Q: The target is an archaeal four-helix bundle protein, with the sequence: MVVMSLVNIERGILNFGVYKELFPLVINTYKFLEENKSSINDNFIFQETISNLINILSFLSKGYNKYHSNEKSLLYSYSRDCVSTTQSNLLILSEINKDLSKDKILFFYNQFEEKIKYFNGLIKKIEENKK

The starting binder is a nanobody, numbered sequentially along its chain: QVQLAESGGGLVQPGGSLRLSCSASGGTDGVFAYGWYRQAPGKQRELVASILVGLFDSTNYADSVKGRFTISRDNVEKRVYLEMNNLKPEDTAVYYCNALDAKNDYWGQGTQVTVSS

Predicted complex (target, then binder):
Amino acid sequence: MVVMSLVNIERGILNFGVYKELFPLVINTYKFLEENKSSINDNFIFQETISNLINILSFLSKGYNKYHSNEKSLLYSYSRDCVSTTQSNLLILSEINKDLSKDKILFFYNQFEEKIKYFNGLIKKIEENKK
Amino acid sequence: QVQLAESGGGLVQPGGSLRLSCSASGGTDGVFAYGWYRQAPGKQRELVASILVGLFDSTNYADSVKGRFTISRDNVEKRVYLEMNNLKPEDTAVYYCNALDAKNDYWGQGTQVTVSS
């Protein structure tokens, strides 16, 4: 039996490089937080972080499928804002939950920091194509 | 528990190439990242390359190795690779395979890479 994976069907957002760069980071950050939920006392910040994680990908997907360049740029900026909010919330979670691994929080923080350049490049390219 | 074993180190001339391999065994289902670190004598251990586990590969590299080194993995064989090209004397170090899950850090024993004339 031949099993086709999603990566072998490169259509739509599966061709979107920035989406593909952020996908494993978002998923693994989510899994880390869920597997350490017992060490997290503040349910509000935890849930906000999960929401922002999901929205990184949601806004990328929405922007990819927009026709007009200004709508694409705006939605990609919202996704980048979700990255920044996620980074801030990770630091807050680390500070208020002493049993949560600070080293793992900083690992994810730094991974998100490295990915911000993809948003900046993407938005810059769209804005340069506006005349 | 995750167990890691490195291989592929050795002596190579400047400009040469080596391919490091890391076999991963045990409870790897929860691993979200693999990495290669290196430590030269008298220096702190530094990240060389990392790869996030997922539907898509997402990799990061130290600036000193970008364009020369490539991290990859084979999920079927449970192996992580570091392809090292255009090696320089400053790449001389013990190279360690690393794996991260939500609770733990796992390390191999290390493999020596020596770049010398």

A: All structures and binding outcomes here are predictions from modelled interfaces, not measurements.

Q: What happens with the binder replacements Leu55Phe and Thr59Val, both in CDR2? Leu55 packs against target Leu6, Val7 and Phe23, while Thr59 grazes target Lys115.

A: The pair is predicted to impair binding, so the starting design remains the reference. No reliable complex emerges. The ring may be too bulky for leucine's place, but either replacement could be responsible.

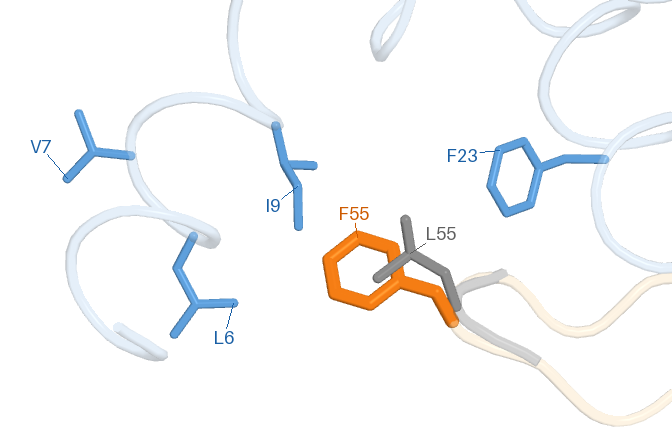
Leu55Phe beside target Leu6, Val7, Ile9 and Phe23, with the old side chain gray, the new one orange and target residues blue. The close-ups each come from a single predicted structure, whose polar contacts are dashed; the text follows the consensus of the predictions, so the two can differ.

Q: What about Phe32Gly in CDR1? This phenylalanine rests on target Asn28, Lys104, Phe107 and Phe108, and forms a backbone hydrogen bond to Asn28.

A: Predicted binding is impaired, and the reference stays. The mutant's placement is uncertain; removing the ring probably sacrifices packing that this design relies on.

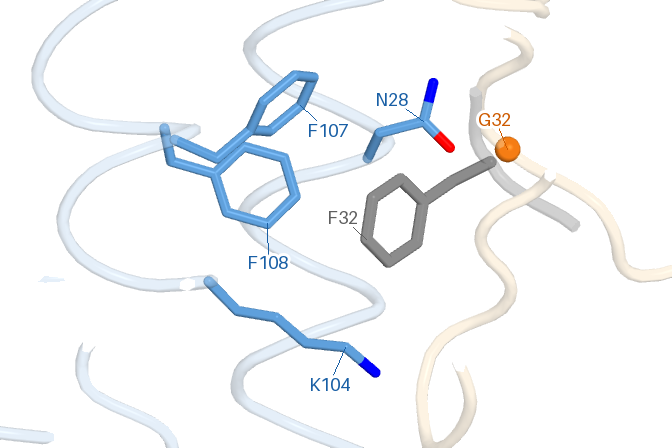
Phe32Gly with target Asn28, Lys104, Phe107 and Phe108.

Q: Next come Gly54Ala in CDR2 and Leu100Met in CDR3. Gly54 just brushes target Pro24, and Leu100 lies against target Lys104 and Phe107. What do they do?

A: They are predicted to improve binding greatly, and this mutant becomes the reference. Ala54 now packs on target Pro24, while Met100 keeps leucine's partners. Binder Lys103 gains packing on target Asn36, and binder Phe32 loses contact with target Phe107. The added methyl may fill a gap and the flexible methionine may fit better, but their contributions cannot be separated.

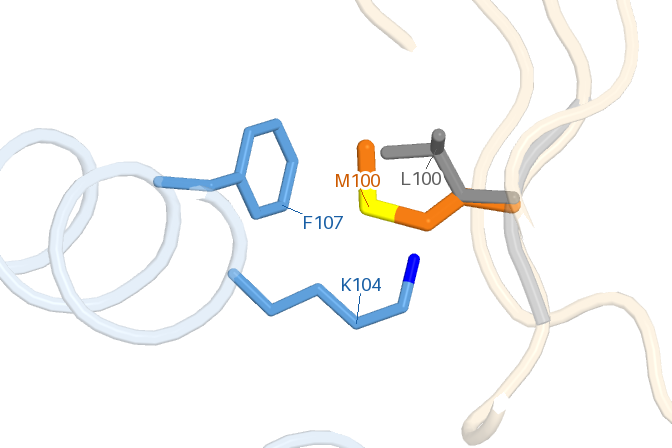
Leu100Met with target Lys104 and Phe107.

Q: And Phe32Gly on this reference, where the ring touches target Asn28 and Phe108?

A: Here it is predicted to improve binding, and it is carried forward. The backbone hydrogen bond to target Asn28 survives. Binder Leu47, Leu52 and Ala54 gain packing on target Phe107, Gln111 and Ile27, respectively, although some contacts of binder Ala33 and Ser58 disappear. With Ala54 and Met100 present, the ring was already touching less, so removing it may cost little and let the binder settle differently.

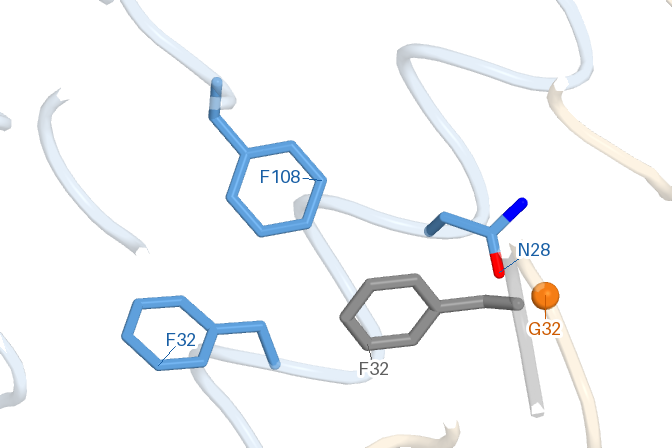
Binder Phe32Gly with the target's Asn28, Phe32 and Phe108.

Q: How do Leu55Ile and Ser58Thr fare in CDR2? Leu55 contacts target Val7 and Phe23; Ser58 sits against target Glu21 and hydrogen-bonds to its backbone.

A: Together they impair predicted binding and are not kept. Ile55 touches target Leu6 and Phe23. Thr58 packs on target Glu21 and Pro24 but lacks the hydrogen bond, a plausible cost, though this pair cannot establish it.

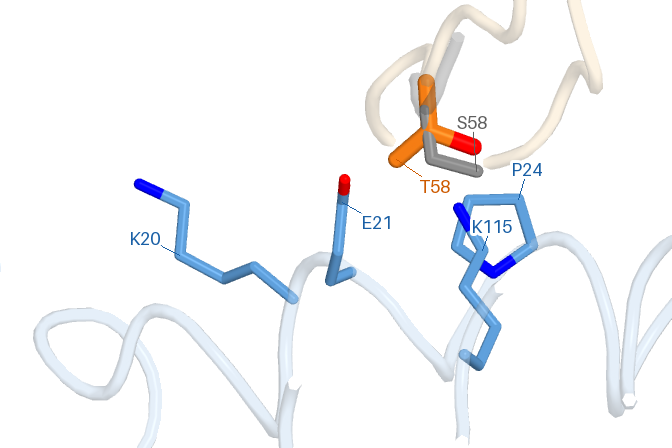
Ser58Thr with target Lys20, Glu21, Pro24 and Lys115.

Q: What of Leu52Val with Asp57Trp? In CDR2, Leu52 spans target Pro24, Leu25, Phe107 and Gln111, while Asp57 scarcely reaches target Pro24.

A: Binding is predicted to be severely impaired, with no dependable pose. Valine may be too short to bridge that largely hydrophobic patch, or tryptophan may crowd the loop.

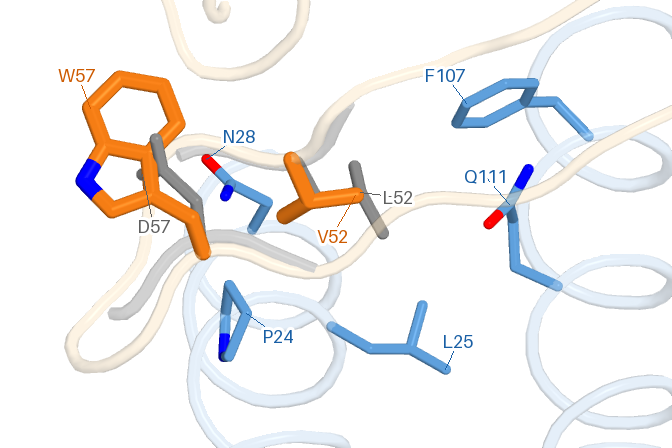
Leu52Val and Asp57Trp, overlaid on the reference pose, with target Pro24, Leu25, Asn28, Phe107 and Gln111.

Q: Suppose Leu55Phe is paired with Ser58Glu, changing the residues that meet target Val7 and Phe23, and target Glu21?

A: The prediction is a large impairment, and the mutant has no convincing placement. Glutamate would put a negative charge beside target Glu21 and remove serine's hydroxyl. The bulk at binder position 55 could also contribute.

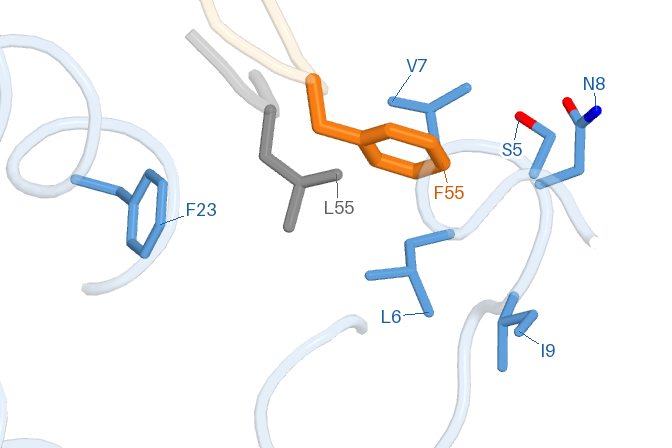
Leu55Phe, overlaid on the reference pose, with target residues including Leu6, Val7 and Phe23.

Q: What follows from Phe56Asp and Ser58Ile? The CDR2 ring of Phe56 lies against target Leu14, Lys20 and Phe23, and Ser58 bonds to the backbone of target Glu21.

A: These strongly impair predicted binding, leaving the complex undefined. Aspartate probably suits a hydrophobic site poorly, even with a lysine nearby, and isoleucine has no hydroxyl to offer.

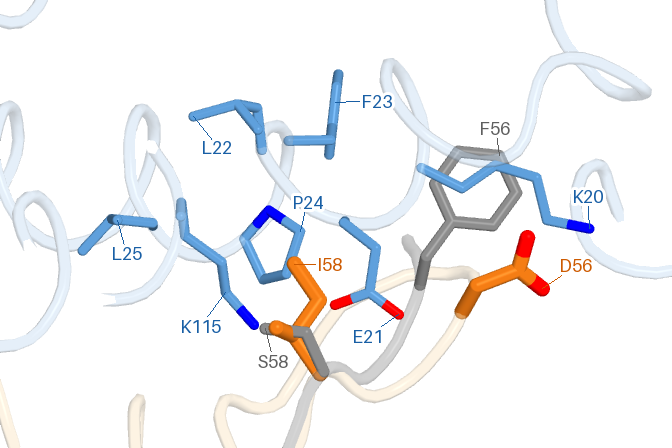
Phe56Asp and Ser58Ile, overlaid on the reference pose, with target residues including Lys20, Glu21, Phe23 and Pro24.

Q: And Phe56Asp with Leu55Val, where both original side chains touch target Phe23?

A: Again, binding is predicted to be heavily impaired, and no trustworthy pose results. Shortening one side chain and charging the other likely strips nonpolar cover from target Phe23.

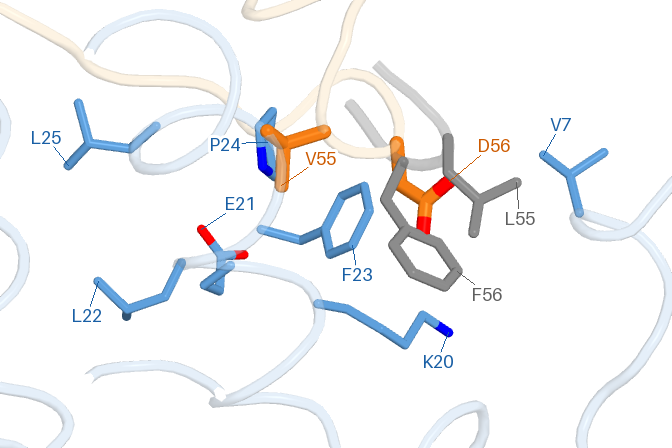
Phe56Asp and Leu55Val, overlaid on the reference pose, with target residues including Val7, Lys20 and Phe23.

Q: How about Phe56Ser with Ala102Pro? Phe56 covers the patch around target Phe23, and Ala102 in CDR3 meets target Lys31 and Glu35.

A: This mutant is predicted to impair binding sharply and cannot be placed with confidence. Serine offers little of the ring's surface, while proline might distort CDR3; the blame could lie with either.

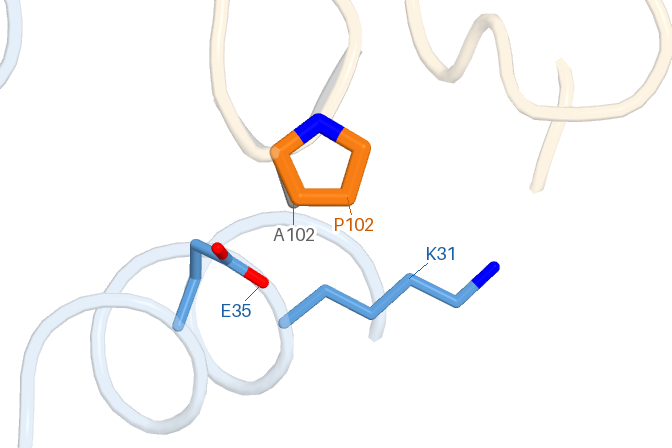
Ala102Pro, overlaid on the reference pose, with target Lys31 and Glu35.

Q: What does Ser58Thr do alone, given serine's hydrogen bond to the backbone of target Glu21?

A: It impairs predicted binding, so the reference keeps serine. Thr58 packs on target Glu21 and Pro24 without that bond. Binder Thr59 also loses its backbone hydrogen bond to target Lys115, and binder Lys103 its salt bridge to target Glu35, despite a few contacts gained elsewhere. The extra methyl may turn the hydroxyl away, which could also explain the earlier Leu55Ile and Ser58Thr result.

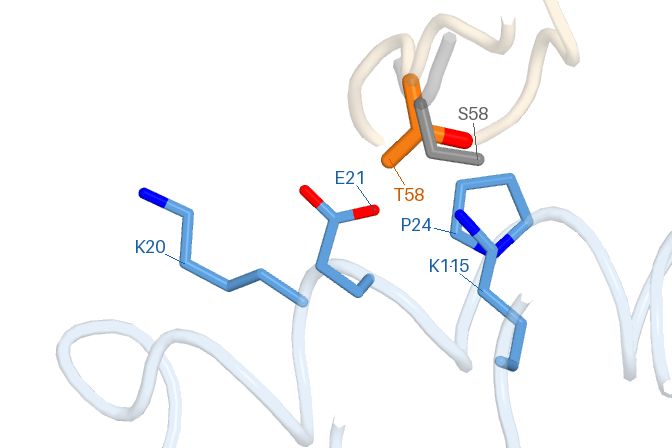
Ser58Thr with target Lys20, Glu21, Pro24 and Lys115.

Q: What about Phe56Arg and Asp105Tyr? Phe56 contacts target Leu14, Lys20 and Phe23, and Asp105 in CDR3 forms a salt bridge with target Lys104.

A: A major impairment of binding is predicted, without a reliable structure. Arginine would bring positive charge to a hydrophobic patch beside target Lys20. Tyrosine's separate effect is unknown.

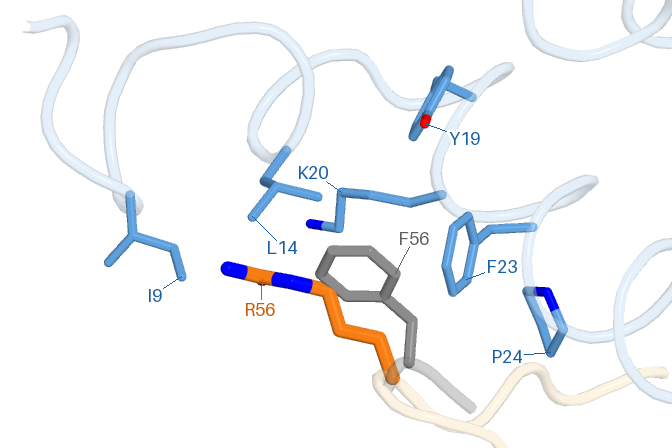
Phe56Arg with target residues including Leu14, Tyr19, Lys20 and Phe23.

Q: And Leu55Ile with Asp105Gly? Leu55 packs on target Val7 and Phe23, and Asp105 pairs with target Lys104.

A: The combination is predicted to improve binding and becomes the reference. Ile55 keeps only target Phe23, and Gly105 hardly touches target Lys104. However, binder Ala102 and Lys103 gain backbone hydrogen bonds to that lysine, and binder Ala33 regains target Phe107. Some contacts go, including the salt bridge from binder Lys103 to target Glu35. Glycine may let CDR3 wrap its backbone around the lysine, though neither replacement is isolated.

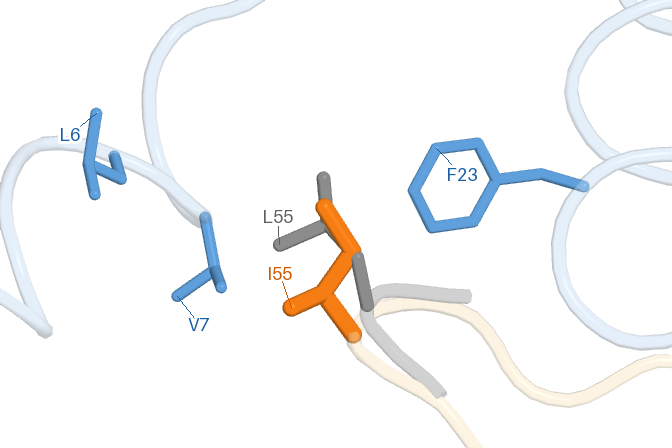
Leu55Ile with target Leu6, Val7 and Phe23.

Q: What if Phe56Asp accompanies Met100Leu? Phe56 still occupies the patch around target Phe23, and Met100 rests on target Lys104 and Phe107.

A: Predicted binding is greatly impaired, and the pose is unresolved. Every mutant with Asp56 has behaved this way, so the result says little about restoring leucine.

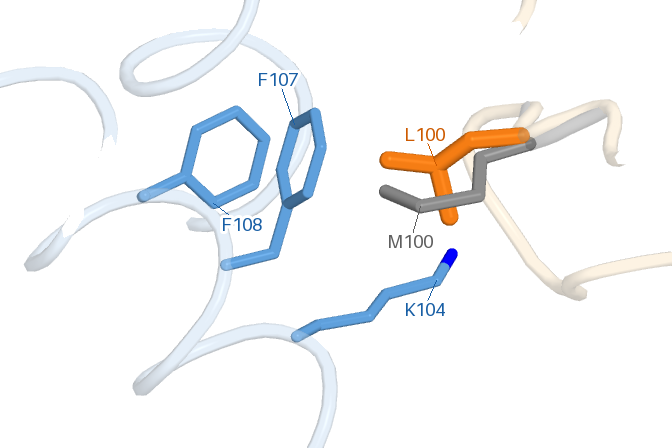
Met100Leu, overlaid on the reference pose, with target Lys104, Phe107 and Phe108.

Q: How does Phe56Gly fare alone, removing the ring from target Leu14, Lys20 and Phe23?

A: It is predicted to impair binding severely, with no credible complex. This isolates the position and suggests that the ring is an anchor, although glycine may also loosen the loop. Losing the ring could account for the aspartate, serine and arginine results too.

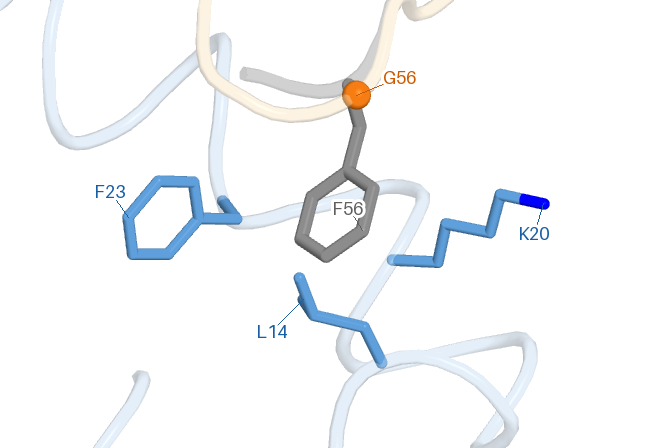
Phe56Gly with target Leu14, Lys20 and Phe23.

Q: What does Asn104His do? The binder's Asn104, in CDR3, makes a backbone hydrogen bond to the target's Lys104.

A: Predicted binding is essentially unchanged, and the reference keeps asparagine. Histidine makes the same bond, probably because a backbone contact depends little on the side chain.

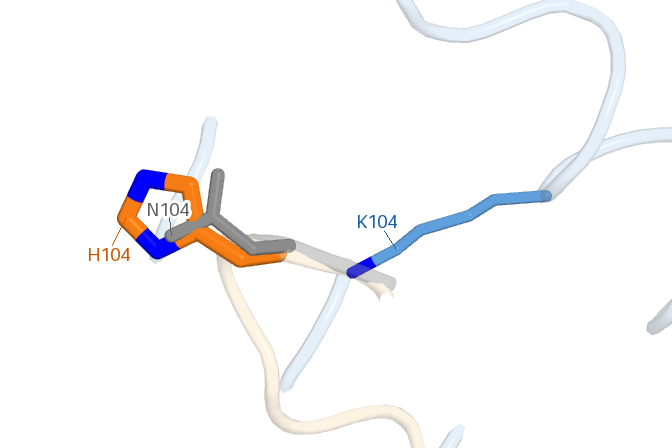
Binder Asn104His with target Lys104.

Q: Which design comes out best overall?

A: The one carrying Phe32Gly, Gly54Ala, Leu55Ile, Leu100Met and Asp105Gly. It has a confidently modelled interface and is predicted to bind far better than the starting design.

Its sequence is: QVQLAESGGGLVQPGGSLRLSCSASGGTDGVGAYGWYRQAPGKQRELVASILVAIFDSTNYADSVKGRFTISRDNVEKRVYLEMNNLKPEDTAVYYCNAMDAKNGYWGQGTQVTVSS

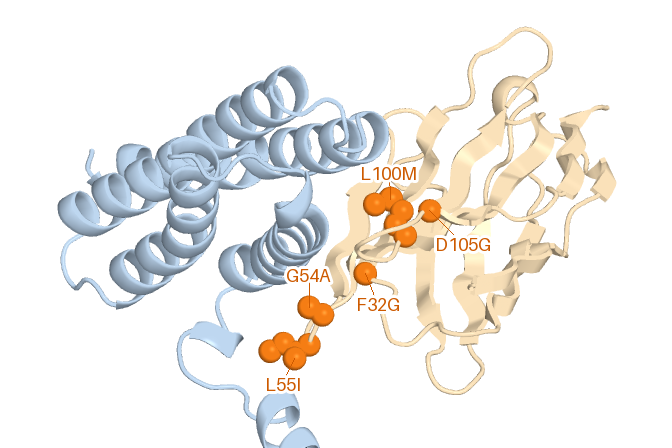
The whole final complex, with the target pale blue, the binder pale orange and side chains that differ from the start as orange spheres.

Q: What does this target want from a binder?

A: The predictions favor hydrophobic cover from CDR2: the ring of Phe56 on target Leu14, Lys20 and Phe23, with Ala54 and an aliphatic residue at 55 alongside. Binder Leu52 bridges target Pro24, Leu25 and Phe107, and binder Ala33, Leu47 and Met100 also gather on Phe107.

Among polar contacts, they favor the small hydroxyl of binder Ser58 at the backbone of target Glu21. The best design also has backbone hydrogen bonds from binder Gly32 and Val53 to target Asn28, and from CDR3 residues 101 to 104 to target Lys104, while binder Asn60 bonds to target Gln111 and Lys115. Glycine at binder position 105 is favored in company with Ile55, and glycine at 32 only once Ala54 and Met100 are present.

The predictions argue against small or charged residues at binder position 56 and larger ones at 58. Phenylalanine at 55 and valine at 52 also look unfavorable, though both appear only in paired replacements.